Researcher: The target is a DUF3617 family protein from Altericroceibacterium indicum.

Target sequence: MRSFSVQPGRWLVAGLALAGAVPALAAGGKLAMLDSLDKGMWELRVRGNERLERICMRNGREFIQVEHRQPGCERFVVKDSPNEVIVQYTCHGNGYGRTSIRKEASGLAQLKSQGISNGRPFSIDAELRRVGSC

Starting minibinder: SEERLKRLYEEYYLIKMVMEDDDVDPAKIIKFLKENGMPNMAEIYIKFANMDPEEQERVLKELKEEIEAAEA

Modelled complex:
């Protein structure tokens, strides 16, 4: 180990350090982009019809299975980037789906989801927008 | 029949996935399908992925027409 005589250096160059170290907002772990979204009440507004849902978002994973509101589904992360996630899932006997969520801001995202639910195809293209607190 | 219609929906789902997935690794999709008890869908996915875009469009159109007829 290099014997480093501590120069009474000016670690006060701190102003520089903070600029460089910051915004690894992508936390560790899978689907970190979803963790970067603001918590609260979100609206899912489907394009091309009148469907509008409110979802209390606590960690972002609530958005993955909007057409399969049920437990017991297996998930596979297809893409996991700072601005987009894609998750494939199967609900064993009740169909499957694939959801893409693309972040535009901490309170705004685009969602696409397609698959089979209750024996019928679905394909939705929607805006997710935070509208308040739960 | 219900079985035929179910198969048409599955093919429609898979051809749309292939045509819309231009930044996704096909090997990961194939692996997921096989690991979750859907190996025949993995084979269909591979078949559709090997088609050129013009053939993919024709298959999509034919599937839409077959589904529409079967639902009538």
């Amino acid at each position: 180990m290099r014997s480093f005589s501590v120069q009474p250096g000016r670690w006060l160059v701190a102003g520089l350090a903070l600029a460089g170290a910051v915004p690894a907002l992508a936390a560790g772990g899978k689907l970190a982009m979803l963790d970067s979204l603001d918590k609260g009440m979100w609206e899912l507004r489907v394009r091309g019809n009148e469907r509008l849902e409110r979802i209390c978002m606590r960690n972002g994973r609530e958005f993955i299975q909007v057409e399969h509101r049920q437990p017991g589904c297996e998930r596979f992360v297809v893409k996991d980037s700072p601005n987009e996630v894609i998750v494939q899932y199967t609900c064993h006997g009740n169909g499957y789906g694939r959801t893409s969520i693309r972040k535009e801001a901490s309170g705004l995202a685009q969602l696409k989801s397609q698959g089979i639910s209750n024996g019928r195809p679905f394909s939705i293209d929607a805006e997710l927008r935070r509208v308040g607190s739960c | 029949s219900e079985e035929r219609l179910k198969r048409l929906y599955e093919e429609y789902y898979l051809i749309k996935m292939v045509m819309e997935d231009d930044d996704v690794d096909p090997a990961k999709i194939i692996k997921f399908l096989k690991e979750n008890g859907m190996p025949n869908m993995a084979e269909i996915y591979i078949k559709f992925a090997n088609m050129d875009p013009e053939e993919q469009e024709r298959v999509l159109k034919e599937l839409k027409e077959e589904i529409e007829a079967a639902e009538a």

All structures and binding outcomes here are predictions from modelled complexes, not measurements.

How does the binder mutation Y9R rate as a change to binding?

Modeller: Harmful, according to the prediction. Y9, on the binder's first helix, rests against the target's I116 and P121, and with arginine there is no reliable pose. A flexible, charged side chain probably suits that nonpolar patch less than a ring does. The starting design remains the template, the best design so far and the basis for the next candidate.

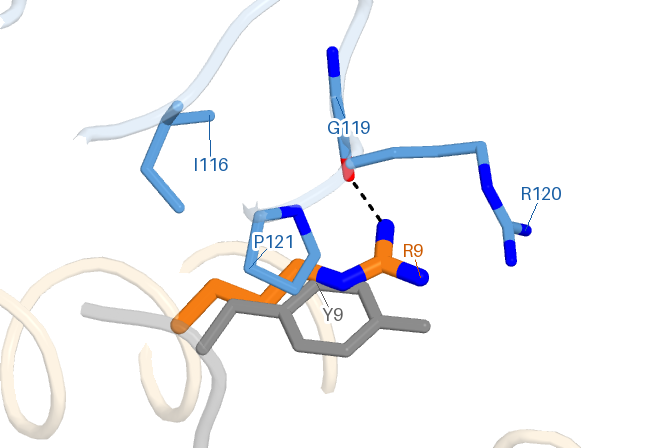
Y9R near target I116 and P121, with the old side chain gray, the new one orange and target residues blue. Here and below, any dashes link polar atoms that lie close in one sampled model; a bond that most other predictions lack is treated as absent in the text.

Researcher: Does F32D retain, exceed or fall short of the template's binding?

Modeller: It is predicted to fall short. F32, on the binder's second helix, lies against target strand residues F76, Q88 and T90. Aspartate leaves the binder's placement uncertain, plausibly because it trades a broad hydrophobic ring for a small charge that is costly to bury.

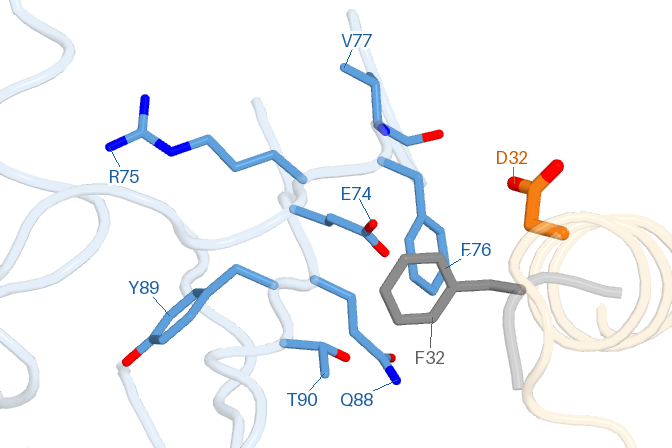
F32D beside target F76, Q88 and T90.

Researcher: Should I worry that Y9W/Y13T might hurt binding?

Modeller: Yes, binding is predicted to worsen. In the template, Y9 touches target I116 and P121, while Y13 hydrogen-bonds to target Q88 and meets Y96 and G115. The candidate has no dependable pose. Threonine may be too short, or tryptophan too bulky, but their effects cannot be separated.

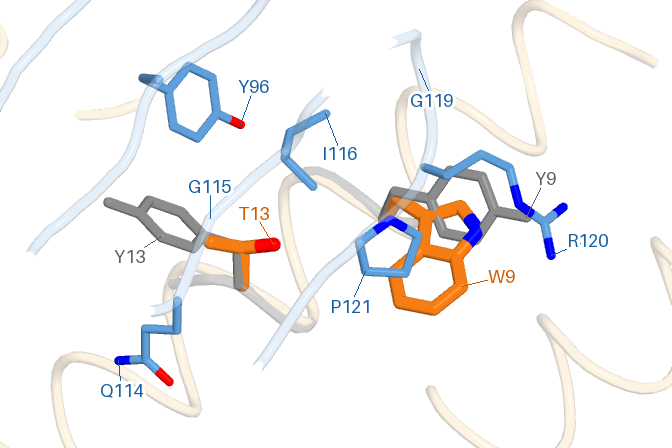
Y9W/Y13T laid onto the template's pose, near target Y96, G115, I116 and P121.

Researcher: Is E10S/M17D an upgrade or a downgrade?

Modeller: A large predicted upgrade. Binder E10 only grazes target Y96, whereas S10 hydrogen-bonds to it. Binder M17 lies against target Q88 and R98; D17 keeps the R98 contact and adds a salt bridge to it and a hydrogen bond to target Q114.

The pose also shifts. Binder K6 now meets target I116 and G119, and binder Y13 leaves target Y96 and hydrogen-bonds to the backbone of target F122. Short polar side chains seem to suit these partners, though neither mutation can take the credit alone. This candidate becomes the template.

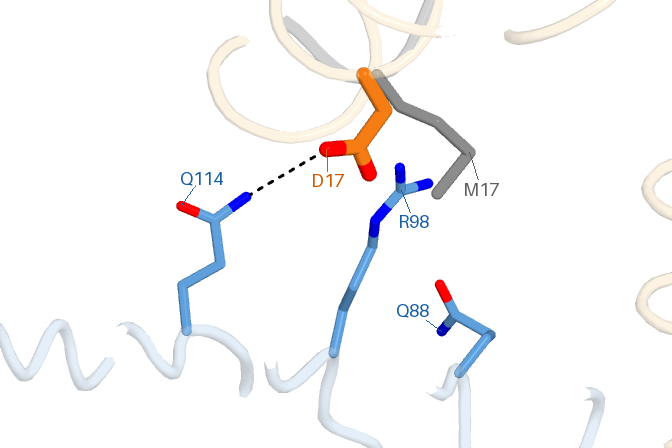
M17D near target Q88, R98 and Q114, with the old binder laid onto the new pose.

Researcher: Would you anticipate weaker binding from K28V?

Modeller: Yes, much weaker binding is anticipated. K28, on the binder's second helix, leans on target F76, and with valine no convincing pose emerges. Lysine's long hydrocarbon stem can lie along an aromatic ring; valine may lack the reach, and it is also less favorable in a helix.

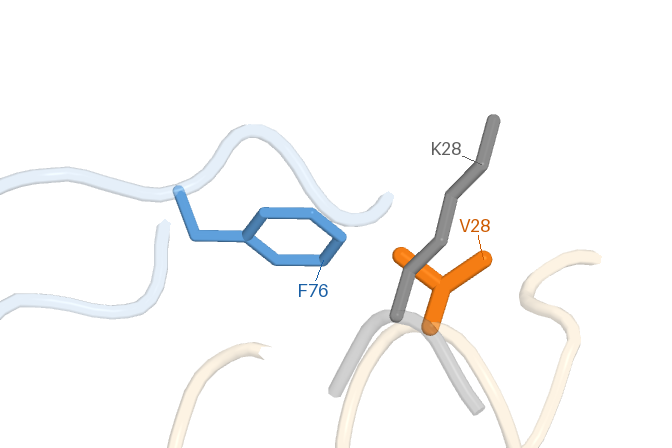
K28V laid onto the template's pose, beside target F76.

Researcher: Does K6L/Y9N bind less well than the template?

Modeller: Yes, far less well in the prediction. The template's K6 covers target I116 and G119, and its Y9 covers target P121. With both replaced, the binder cannot be placed reliably. Losing the ring against proline is a plausible cause, but leucine may contribute too.

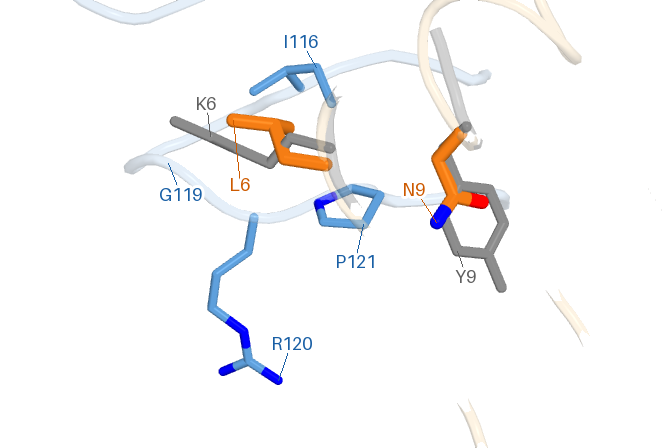
K6L/Y9N laid onto the template's pose, near target I116, G119 and P121.

Researcher: How would you rate D23K/I29K?

Modeller: Very harmful to predicted binding. Binder loop position 23 has no lasting target contact before or after, and K29 touches target F76 just as I29 does. However, the pose moves: binder D17 loses its hydrogen bond to target Q114, and binder F32 loses contact with target Q88. The added positive charge may disturb the binder's seating, through either mutation or both.

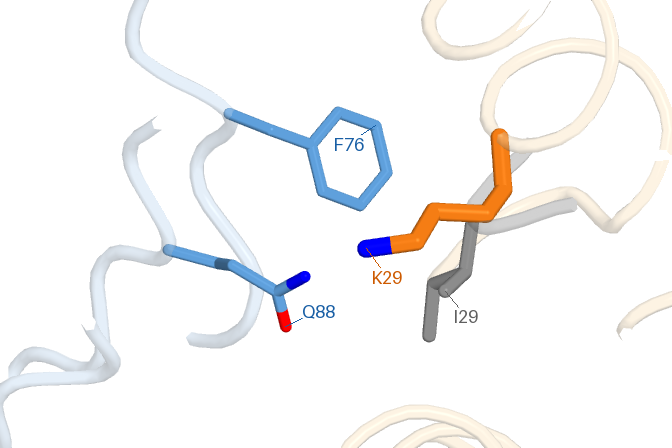
I29K with target F76 and Q88.

Researcher: Does Y9H match the template's binding, beat it or fall short?

Modeller: It is expected to fall far short. Binder Y9 sits against target P121, and histidine yields no trustworthy pose. A ring alone is apparently not enough; tyrosine's larger face may fit proline better than the smaller, more polar imidazole.

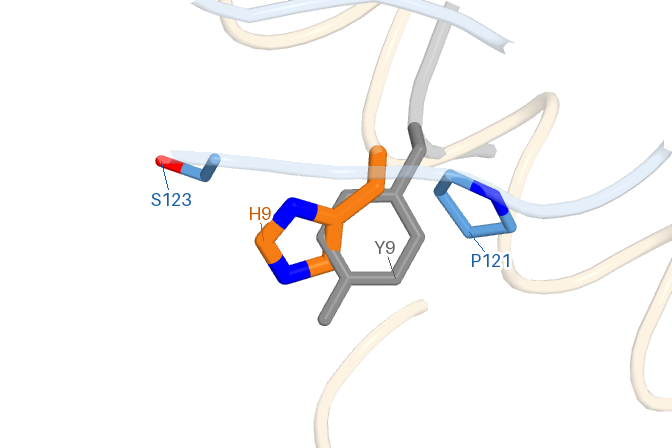
Y9H laid onto the template's pose, near target P121 and S123.

Researcher: I'm worried Y13F/I46S might wreck binding. Should I be?

Modeller: No, it is predicted to enhance it. Binder F13 gives up tyrosine's hydrogen bond to the target's F122 backbone, but stays against target Q114 and G115 and, in a shifted pose, reaches S123. That suggests the ring matters more than the hydroxyl. Position 46, on the binder's third helix, makes no persistent target contact either way, though an indirect contribution remains possible. Both mutations enter the template.

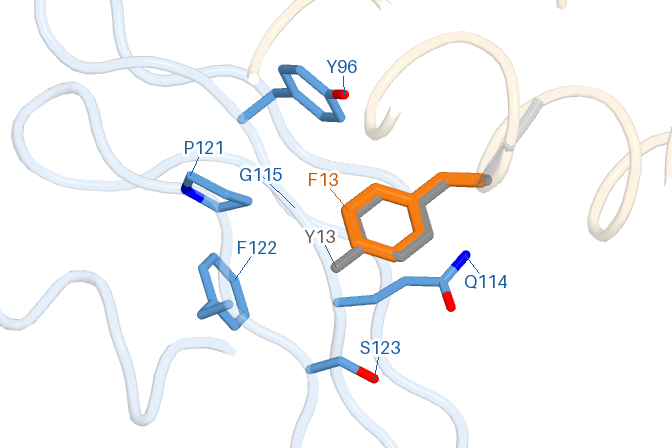
Y13F among target Q114, G115, F122 and S123.

Researcher: For binding, is S10K/K16Y a step up or down?

Modeller: A large step down, as modelled. Binder S10 hydrogen-bonds to target Y96, which K10 hardly touches. Binder K16 brushes target Q114, while Y16 finds no steady partner. Binder K6 also loses target G119, and binder F13 loses target S123. The missing serine hydrogen bond may explain part of the drop, but position 16 could matter as well.

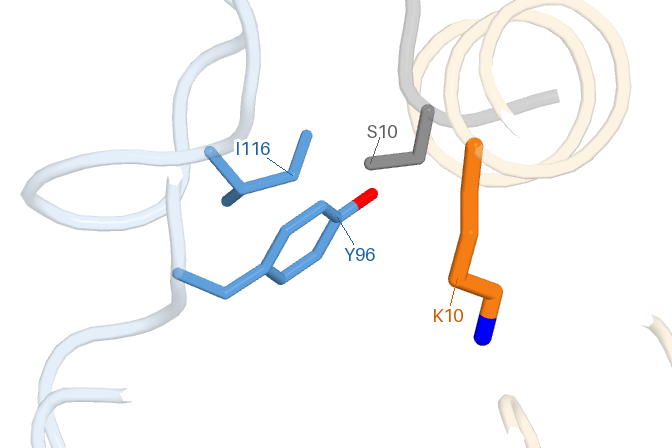
S10K near target Y96 and I116.

Researcher: Would you expect Y9W/D17P to bind less well than the template?

Modeller: Yes, far weaker binding is expected. Binder Y9 contacts target P121, and binder D17 pairs with target R98 and Q114; the candidate has no well-defined pose. Proline cannot replace those polar bonds and tends to break a helix. That is a likely cause, although tryptophan may share the blame.

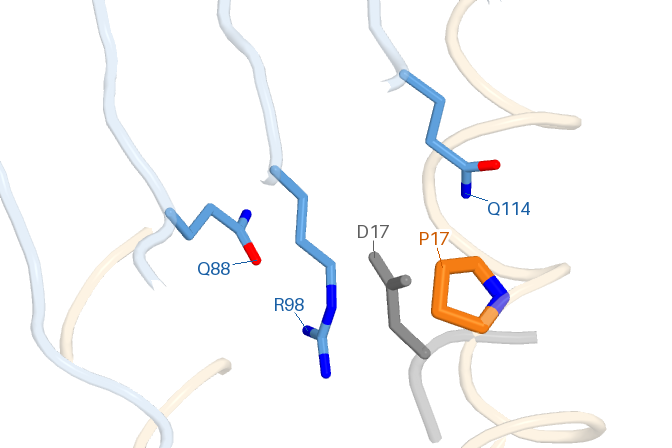
D17P near target Q88, R98 and Q114.

Researcher: Does S10M/D17T bind the target less well?

Modeller: Yes, its computed binding is much poorer. It replaces both the serine that bonds to target Y96 and the aspartate that engages target R98 and Q114, and the binder's position becomes uncertain. Methionine has no hydroxyl and threonine no charge, so lost polar pairing at either site could be responsible.

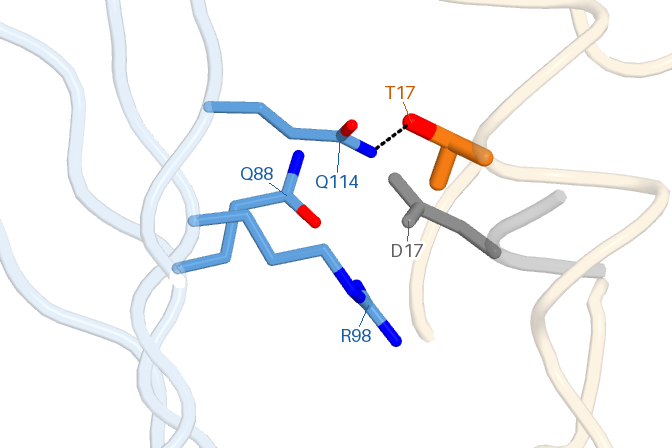
D17T near target Q88, R98 and Q114.

Researcher: Rate V18A as a modification to binding.

Modeller: Most likely neutral, going by the prediction. Although it neighbors D17 on the binder's first helix, position 18 has no sustained target contact as valine or alanine, so trimming it presumably costs the interface little. The template keeps valine.

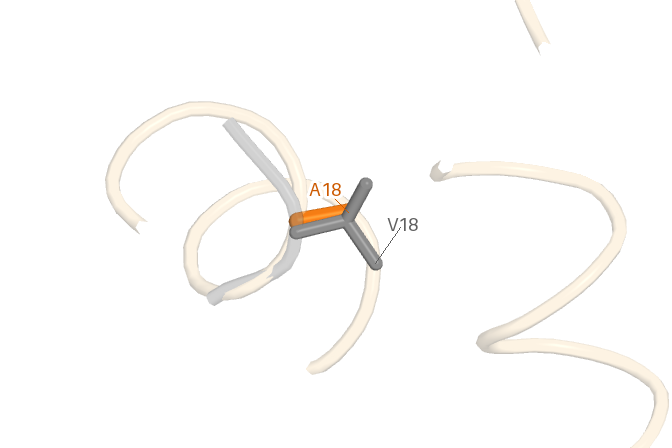
V18A, with no target residue close enough to be drawn.

Researcher: Does F13N retain, exceed or fall short of the template's binding?

Modeller: It falls far short in the prediction. Binder F13 spreads over target Q114, G115 and S123, whereas asparagine gives no credible pose. Glycine leaves the target's backbone exposed, and a flat ring probably covers it better than a small polar group can.

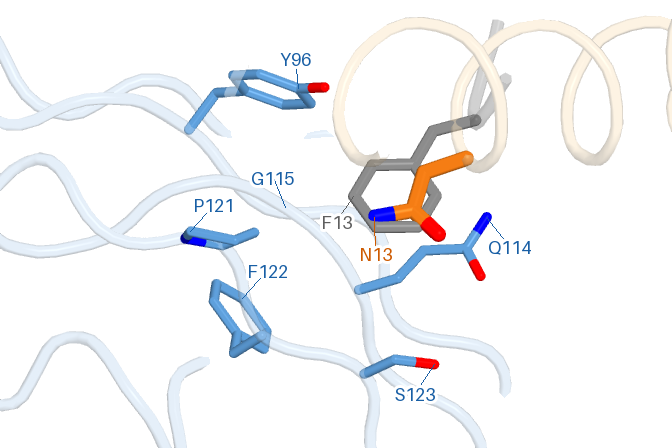
F13N near target Q114, G115 and S123.

Researcher: Should I be concerned about binding with K6L/Y12E?

Modeller: Yes, it is predicted to worsen sharply. Binder K6 rests on target I116 and G119, while binder Y12 has no regular target contact. The candidate cannot be positioned with confidence, and the contacts do not settle why. Both candidates carrying K6L fare badly, which casts suspicion on it, but neither isolates it.

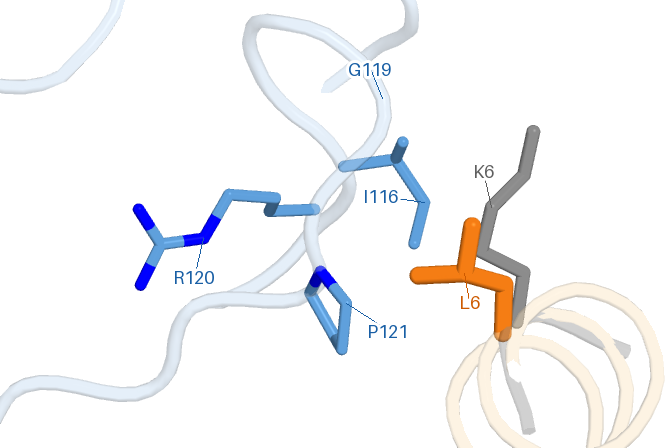
K6L laid onto the template's pose, near target I116 and G119.

Researcher: Is L33Y an upgrade or a downgrade?

Modeller: A predicted upgrade. L33, on the binder's second helix, makes no consistent target contact, but Y33 both lies against target Q88 and hydrogen-bonds to it. Tyrosine's longer reach and hydroxyl seem to suit the glutamine, outweighing binder F13's lost contact with target S123. L33Y joins the template.

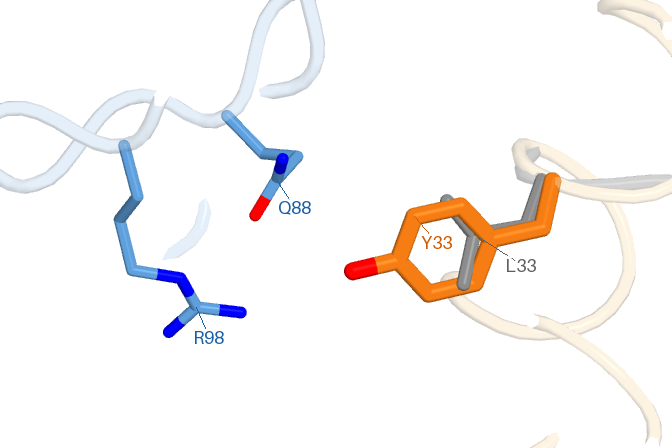
L33Y near target Q88 and R98.

Researcher: Which design is best overall?

Modeller: The one carrying E10S/Y13F/M17D/L33Y/I46S. It is predicted to bind far better than the starting design, and its interface is modelled with confidence.

Final sequence: SEERLKRLYSEYFLIKDVMEDDDVDPAKIIKFYKENGMPNMAEIYSKFANMDPEEQERVLKELKEEIEAAEA

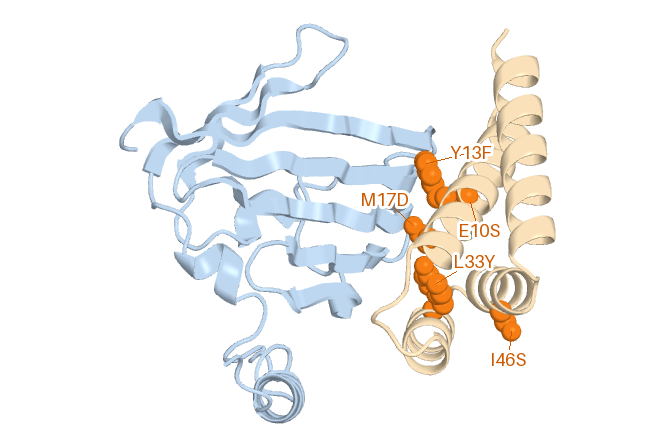
The whole final complex, with the target pale blue, the binder pale orange and the side chains that differ from the start as orange spheres.

Researcher: What does this target want from a binder?

Modeller: The predictions favor aromatic rings laid across its strands, with well-matched polar groups alongside. On the binder's first helix, that means Y9 against target P121, F13 over target Q114 and G115, and the long K6 side chain by target I116 and G119. Binder S10 offers a small hydroxyl to target Y96. The binder's acidic D17 and D21 pair with target R98, while its K16 and D17 hydrogen-bond to target Q114.

Around target F76, the favored surface is hydrocarbon, supplied by binder V24, I29, F32 and probably the stem of K28. F32 also reaches target Q88 and T90, and binder Y33 adds a ring and a hydrogen bond at Q88. Binder M38 and M41 cover target Y96, though no candidate varies them.

The predictions argue against replacing the rings at binder positions 9, 13 and 32 with charged or smaller polar side chains, and against shortening K28 to valine. With less certainty, because the mutations come in pairs, they also discourage long side chains at position 10, loss of the acid at 17, leucine at 6 and lysine at 29.